# Fitting a nanobody to a calponin-homology domain

A helical surface that mixes aromatic and aliphatic side chains with charged ones poses an awkward chemical problem. A binder has to cover the greasy parts without stripping water from charges that it cannot pair. The target here, the calponin-homology domain of Xenopus laevis LIM and calponin homology domains-containing protein 1, presented such a surface.

Target sequence: DTACMEAQKWIEQVTGKSFGDRDFRTGLENGILLCELLNAIKPGLVKKINRLPTPIAGLDNITLFLRGCKELGLKESQLFDPGDLQDTANRTTGRTSDCNRKLRNVLVTVYWLGKAAN

Starting nanobody: EVQLVESGGGVVQPGRSLRLSCAASGFEFEFYLMHWVRQAPGKGLEWIGNIYIDDGTDYNPSLKSLVTISRDDSTNTLYLQMNSLRAEDTAIYYCARASLFAPPTIGGLDSWGKGTLVTVSS

Backbone model:
């Protein structure tokens, strides 16, 4: 996935934080890197990032991220749904069209965020 | 390996229309901003326009009324429709891929096709 690798590189460059051994989906699913990305683009945009290792904390962060994207000018059609990262079906690594579509939705949001930040 | 292959060029009479195609392979086409650029004999590169992943377009203002860019993500194909062709539209036409997160300039185009020649001649 060349597009996922480019997005990961960009996120790491902007935030100064690493994905480590995690892939695109697992590195972003708790929403922490996404919120840190927003704050690197516009300091103070996300006031408090929830760092608890729970699904509810991840959902809070993803919700904050999507709201922050709207504040930066992204349109609803450019935003993924929180379930695109939090759905347990995303753990399937196969070529299911639904799983690939959900990852595509996240990539589209990151793409437009990159354009807005430039 | 990223490949971009333009087609549809040739000799065409002034006033006619022509559609160029660019077949893309070796990358996830649907996630990339794509451009058309041309180079007339003895001239520098002239940007024609680009198309975003949501099918939005930007055009060179001097060409805006004459060209339409479209894409078909299901066939990995980029198109350039040119209307009311003039002798000054004679050029080699290139499709090019922008780097995903690079600035949208000619310098940010990381992969180019070999081009297709369009000659507008009576």
């Amino acid at each position: 996935d060349t597009a996922c690798m480019e997005a990961q590189k960009w996120i790491e460059q902007v935030t100064g934080k690493s994905f480590g051994d995690r892939d695109f989906r697992t590195g972003l699913e708790n929403g922490i890197l996404l919120c840190e990305l927003l704050n690197a683009i516009k300091p103070g945009l996300v006031k408090k990032i929830n760092r608890l290792p729970t699904p509810i904390a991840g959902l809070d962060n993803i919700t904050l991220f999507l709201r922050g994207c709207k504040e930066l000018g992204l349109k609803e059609s450019q935003l993924f749904d929180p379930g695109d990262l939090q759905d347990t079906a995303n753990r399937t690594t196969g070529r299911t069209s639904d799983c690939n579509r959900k990852l595509r939705n996240v990539l589209v949001t990151v793409y437009w965020l990159g354009k807005a930040a430039n | 390996e990223v490949q971009l292959v333009e087609s549809g060029g040739g000799v065409v009479q002034p006033g006619r229309s022509l559609r160029l195609s660019c077949a893309a392979s070796g990358f996830e086409f649907e996630f990339y901003l794509m451009h058309w650029v041309r180079q007339a004999p003895g001239k520098g590169l002239e940007w024609i326009g680009n198309i975003y992943i949501d099918d939005g377009t930007d055009y060179n203002p001097s060409l805006k009324s004459l060209v339409t860019i479209s894409r078909d993500d299901s066939t990995n194909t980029l198109y350039l429709q040119m209307n009311s062709l003039r002798a000054e539209d004679t050029a080699i036409y290139y499709c090019a891929r922008a780097s995903l997160f690079a600035p949208p300039t000619i310098g940010g185009l990381d992969s180019w096709g070999k081009g297709t020649l369009v000659t507008v001649s009576s």

Residues are numbered sequentially along each chain, not by an antibody scheme. Each candidate carried one substitution in the incumbent, the best design up to that point. All structures and binding outcomes below were predicted by computer, and none was measured in an experiment.

## A98R

Replacing alanine with arginine in CDR3 was predicted to leave binding about the same. Neither the starting nanobody nor this candidate could be placed reliably on the target, so there were no contacts to interpret. The starting design remained the incumbent.

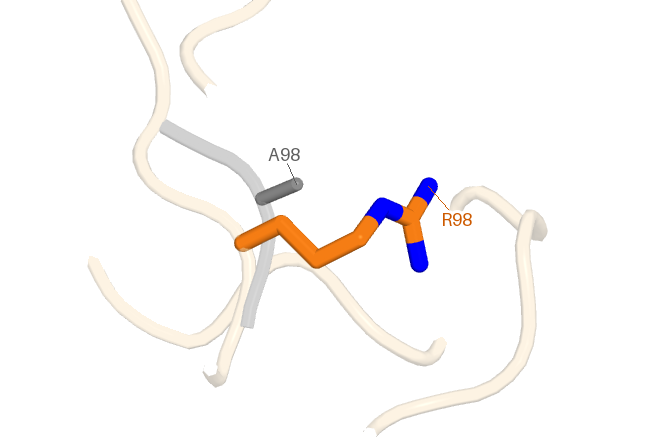
A98R is shown with the old side chain gray and the new one orange, while target residues, blue in the close-ups, lie too far away to be drawn here. Only one of the repeated predictions is pictured each time, with dashes for its possible hydrogen bonds; the text goes by what most predictions agree on, which may be fewer bonds.

## L33F

Phenylalanine in place of leucine in CDR1 was predicted to diminish binding. The nanobody still had no dependable position on the target, which left the loss without a structural explanation. Leucine stayed.

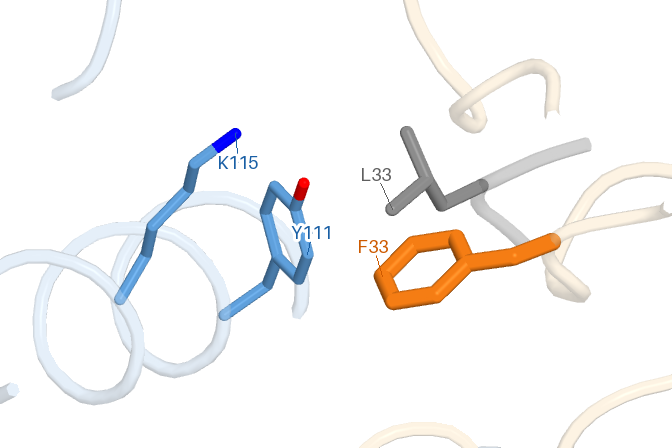
L33F is shown with target residues Y111 and K115.

## I53M

The CDR2 substitution I53M was predicted to boost binding, and this candidate became the incumbent. A well-defined complex emerged, with binder M53 lying against target V108 and Y111 and making a backbone hydrogen bond to target R104. Unbranched, flexible methionine may have fitted this hydrophobic stretch of helix more easily than isoleucine.

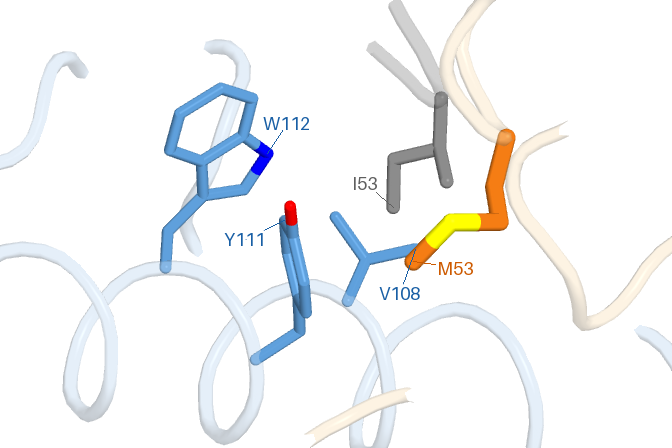
I53M is shown with target residues V108, Y111 and W112.

## Y52F

Predicted binding diminished with Y52F, next door in CDR2, so tyrosine was kept. It had rested on target Y111 and W112, whereas phenylalanine touched V108 and Y111, and binder M53 lost its contact with Y111. Removing the hydroxyl apparently shifted the ring at its neighbour's expense.

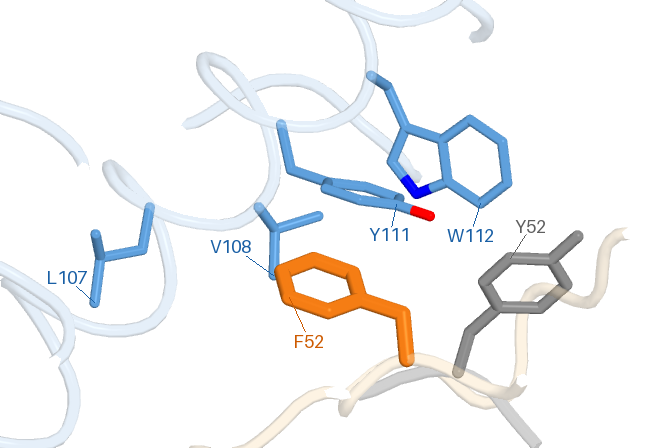
Y52F is shown with target residues L107, V108, Y111 and W112.

## G107E

In CDR3, G107E made little difference to predicted binding, and the incumbent stood. Neither glycine nor glutamate kept up any contact with the target, which probably explained why the added size and charge mattered so little.

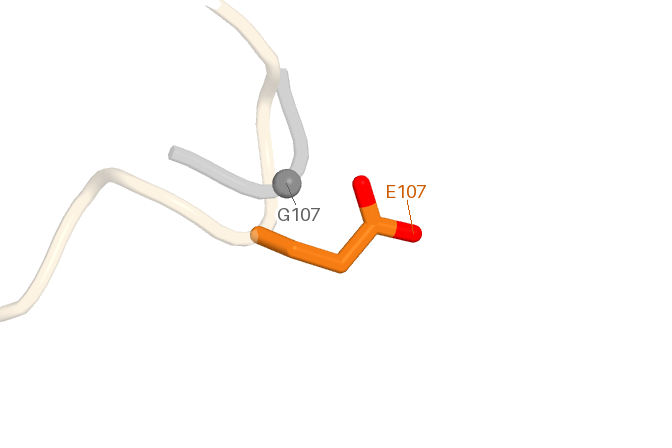
G107E is shown with no target residue near enough to draw.

## L33D

Aspartate in place of the CDR1 leucine was predicted to boost binding greatly. Leucine had simply leaned on target Y111. Aspartate kept that packing, hydrogen-bonded to the same tyrosine and formed a salt bridge with target K115, suggesting that this spot rewarded a small, negatively charged partner.

The interface also rearranged. Binder E30 gained a salt bridge with target R104, and binder M53 a backbone hydrogen bond to Y111. Binder Y52 moved from target Y111 and W112 onto K115, while binder F31 left target N100. The new incumbent carried I53M/L33D.

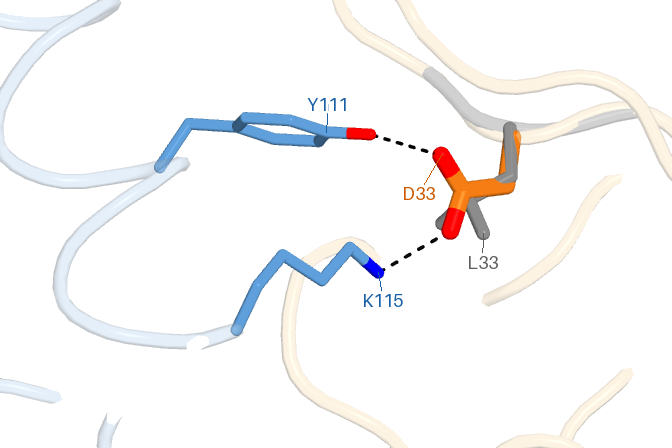
L33D is shown with target Y111 and K115, with the old binder laid onto the new pose.

## E30Y

The CDR1 substitution E30Y left predicted binding essentially unchanged and was not adopted. Glutamate's salt bridge with target R104 gave way to tyrosine packing against the same residue. Arginine can pair with an acid or lie against a ring, and the two arrangements seemed about equally useful here.

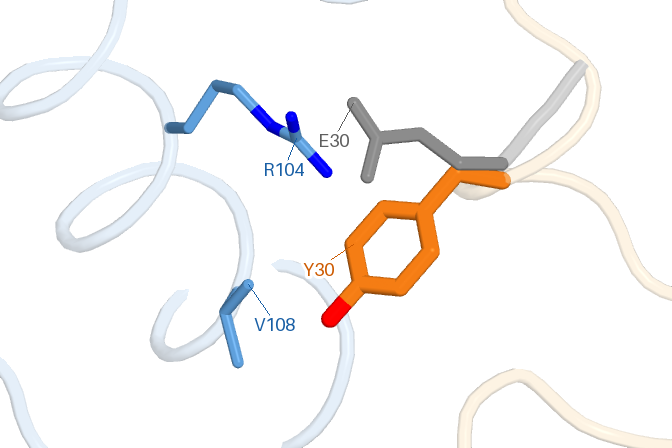
E30Y is shown with target residues R104 and V108.

## T105S

Trimming threonine to serine in CDR3 was predicted neither to boost nor to diminish binding appreciably. Neither residue engaged the target consistently, so the missing methyl group had no evident role at the interface. The incumbent was retained.

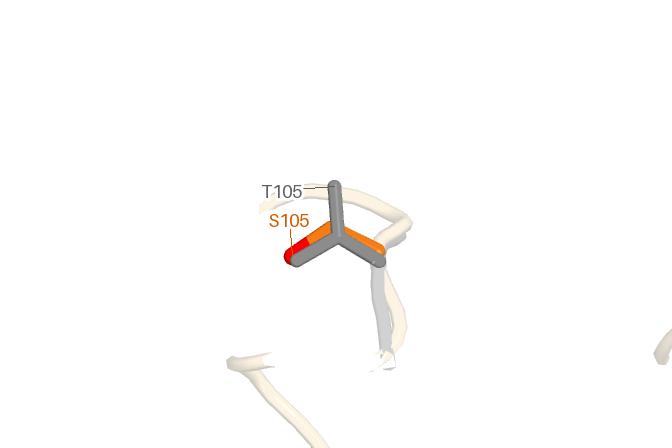
T105S is shown without target residues, as none lies close enough.

## L100F

The candidate with L100F in CDR3 had diminished predicted binding and was set aside. Leucine had nestled against target A3 and E6, with a backbone hydrogen bond to E6. Phenylalanine touched E6, A7 and Y111 but gave up A3 and the hydrogen bond. The larger ring may have pushed the loop backbone out of position.

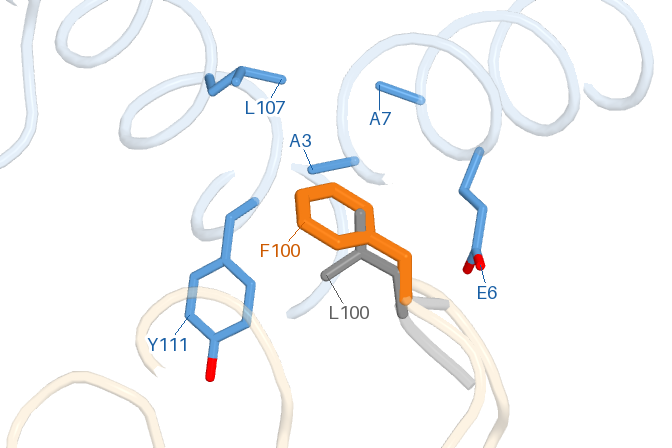
L100F is shown with target residues A3, E6, A7, L107 and Y111.

## Y32R

Exchanging tyrosine for arginine in CDR1 was predicted to diminish binding. Tyrosine had both packed against target E6 and hydrogen-bonded to it. Arginine formed a salt bridge instead, and binder F101 picked up contact with E6. The charge pair apparently could not replace a ring and hydroxyl together, perhaps because charges are costly to remove from water. Y32 stayed.

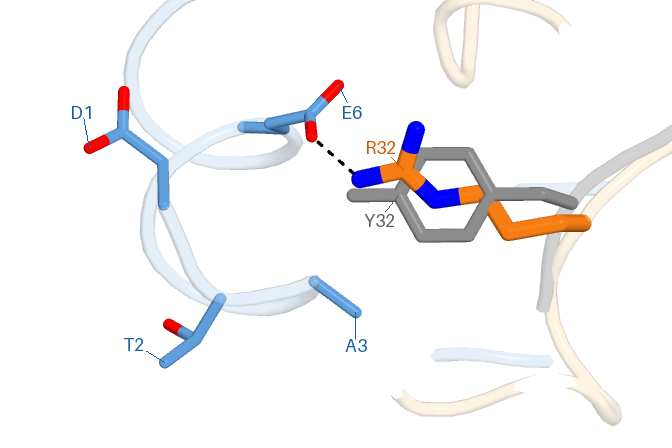
Y32R is shown with target residues D1, T2, A3 and E6.

## F31L

With F31L in CDR1, predicted binding diminished and the incumbent held. Phenylalanine had spanned target A3, R104 and L107, while leucine reached only R104. Hydrogen bonds from binder E28 to the target A3 backbone and from the binder M53 backbone to target Y111 also disappeared. New packing by binder M53 on W112 and F101 on E6 did not compensate, suggesting that the broad ring helped seat the nanobody.

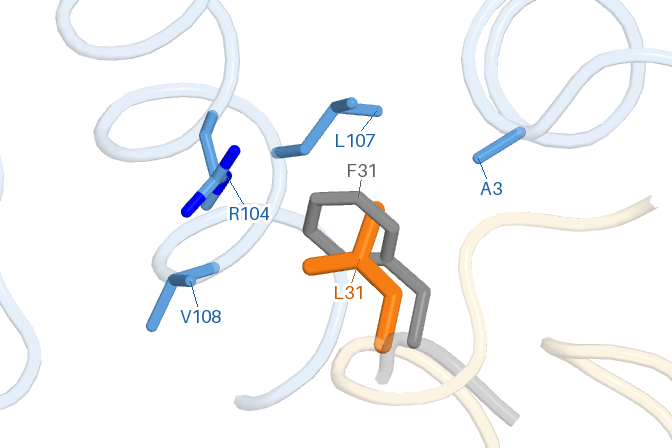
F31L is shown with target residues A3, R104, L107 and V108.

## D54L

The CDR2 substitution D54L was predicted to diminish binding and was dropped. Aspartate had sat against target W112, but leucine only grazed S77, R104, V108 and W112. Binder Y52 regained contact with W112, while M53 lost its backbone hydrogen bond to target Y111. Extra hydrophobicity seemed of little use without a snug fit.

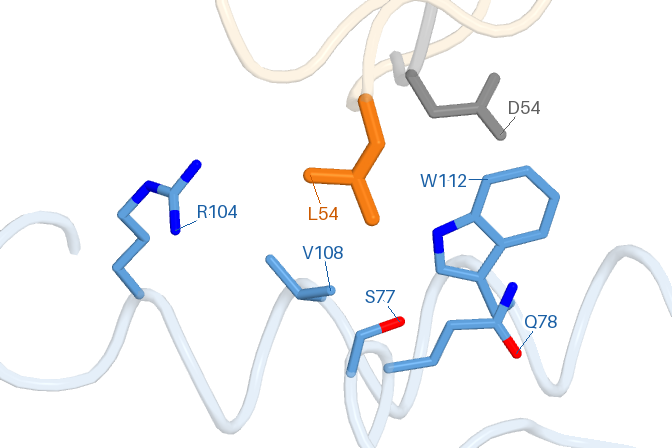
D54L is shown with target residues S77, Q78, R104, V108 and W112.

## D33W

Tryptophan at CDR1 position 33 was predicted to diminish binding sharply. Aspartate had engaged target Y111 and K115, whereas this candidate had no reliable placement at all. The bulky, neutral indole could not supply the salt bridge and may also have crowded the interface. Aspartate was kept.

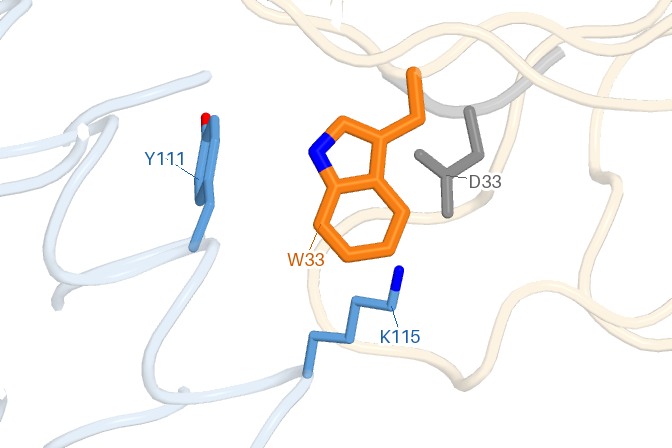
D33W is shown with target residues Y111 and K115.

## Y32E

A large drop in predicted binding followed Y32E in CDR1, leaving the incumbent in place. Tyrosine's hydrogen bond and packing with target E6 were replaced by a negative charge close to that glutamate. Binder M53 lost its backbone hydrogen bond to target Y111, although binder L100 gained contact there. Repulsion plausibly explained why glutamate cost more than arginine had.

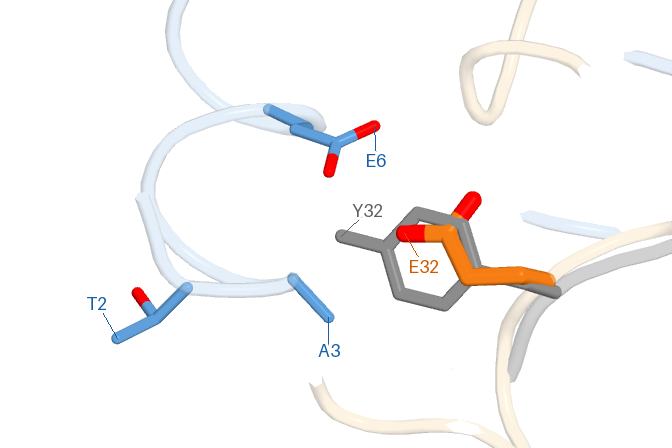
Y32E is shown with target residues T2, A3 and E6.

## F101T

Threonine in place of phenylalanine in CDR3 was predicted to diminish binding and was not carried forward. The ring had covered a largely hydrophobic patch formed by target A7, W10, V110, Y111 and G114, of which threonine retained W10 and G114. A new backbone hydrogen bond to target N118, and contact between binder L100 and target A7, apparently failed to repay the lost burial.

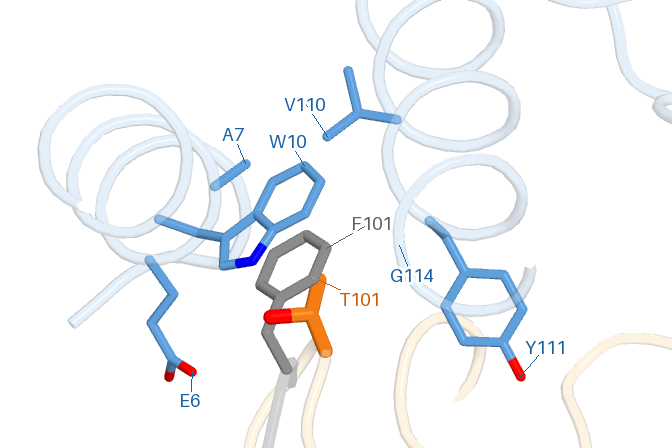
F101T is shown with target residues E6, A7, W10, V110, Y111 and G114.

## D33I

The CDR1 substitution D33I was predicted to diminish binding greatly, so aspartate stayed. Isoleucine still touched target Y111 but offered neither the hydrogen bond nor the salt bridge with K115. Binder Y52 slid from K115 back to Y111 and W112, and binder E30 lost its salt bridge with target R104. The target A3 backbone hydrogen-bonded to binder Y32 instead of E28. This partial reversal of the L33D rearrangement suggested that aspartate's polar contacts organised the wider interface.

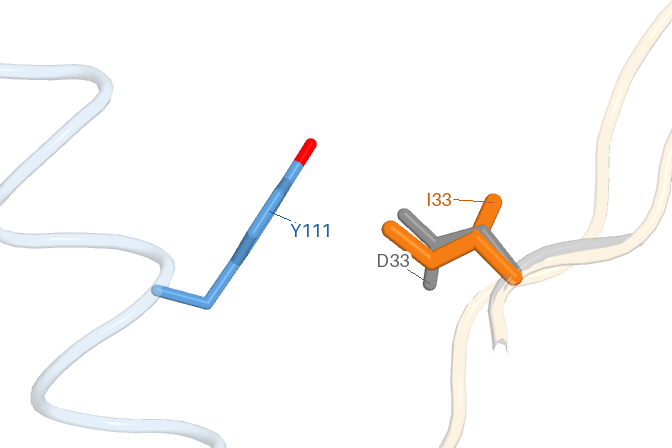
D33I is shown with target Y111, with the old binder laid onto the new pose.

## F101L

Predicted binding held roughly steady with F101L in CDR3, and the incumbent was kept. Leucine preserved contact with target W10, V110, Y111 and G114, while binder L100 took over the contact with A7. Set beside the threonine result, this implied that hydrophobic bulk mattered more here than aromaticity.

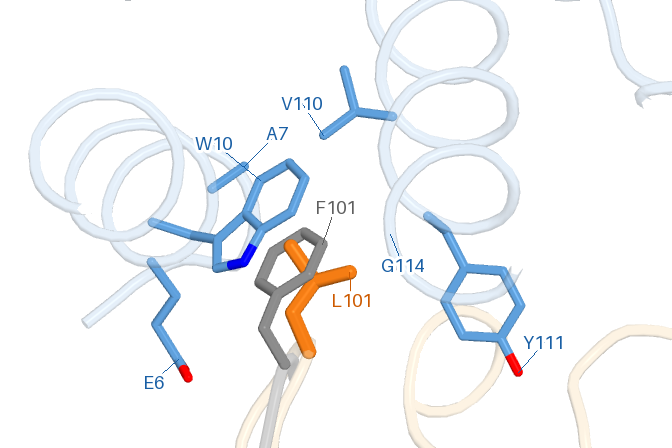
F101L is shown with target residues E6, A7, W10, V110, Y111 and G114.

## L33D/I53M and what the target wants

The best design overall carried L33D/I53M and was predicted to bind far better than the starting nanobody, with a confidently modelled interface.

Final sequence: EVQLVESGGGVVQPGRSLRLSCAASGFEFEFYDMHWVRQAPGKGLEWIGNIYMDDGTDYNPSLKSLVTISRDDSTNTLYLQMNSLRAEDTAIYYCARASLFAPPTIGGLDSWGKGTLVTVSS

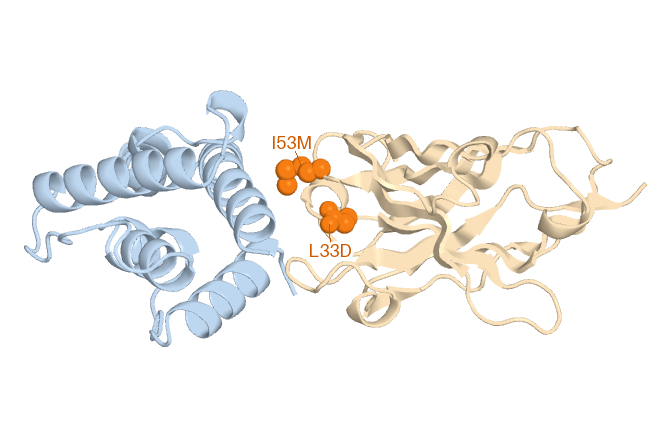
The final complex is shown with the target pale blue, the binder pale orange and the L33D/I53M side chains as orange spheres.

The predictions favored aspartate at binder position 33, paired with target Y111 and K115, and methionine at 53, against V108 and Y111. They also favored an aromatic ring at 31 spanning target A3, R104 and L107, and a sizeable hydrophobic residue at 101, either phenylalanine or leucine, on the patch around W10. Tyrosine at 52 and aspartate at 54, against target K115 and W112 respectively, each outperformed the one alternative tried.

Around target E6, the preferred binder residues were tyrosine at 32 and leucine at 100, both combining packing with a hydrogen bond. Binder R97 formed a salt bridge with E6 and binder D110 placed a like charge nearby, but neither was varied. Position 30 accepted glutamate or tyrosine beside target R104, and the substitutions at 105 and 107 made little difference.

Above all, the predictions argued against a hydrophobic residue at 33 and an acid at 32. They also disfavored shrinking 31, enlarging 100 and making 101 small and polar.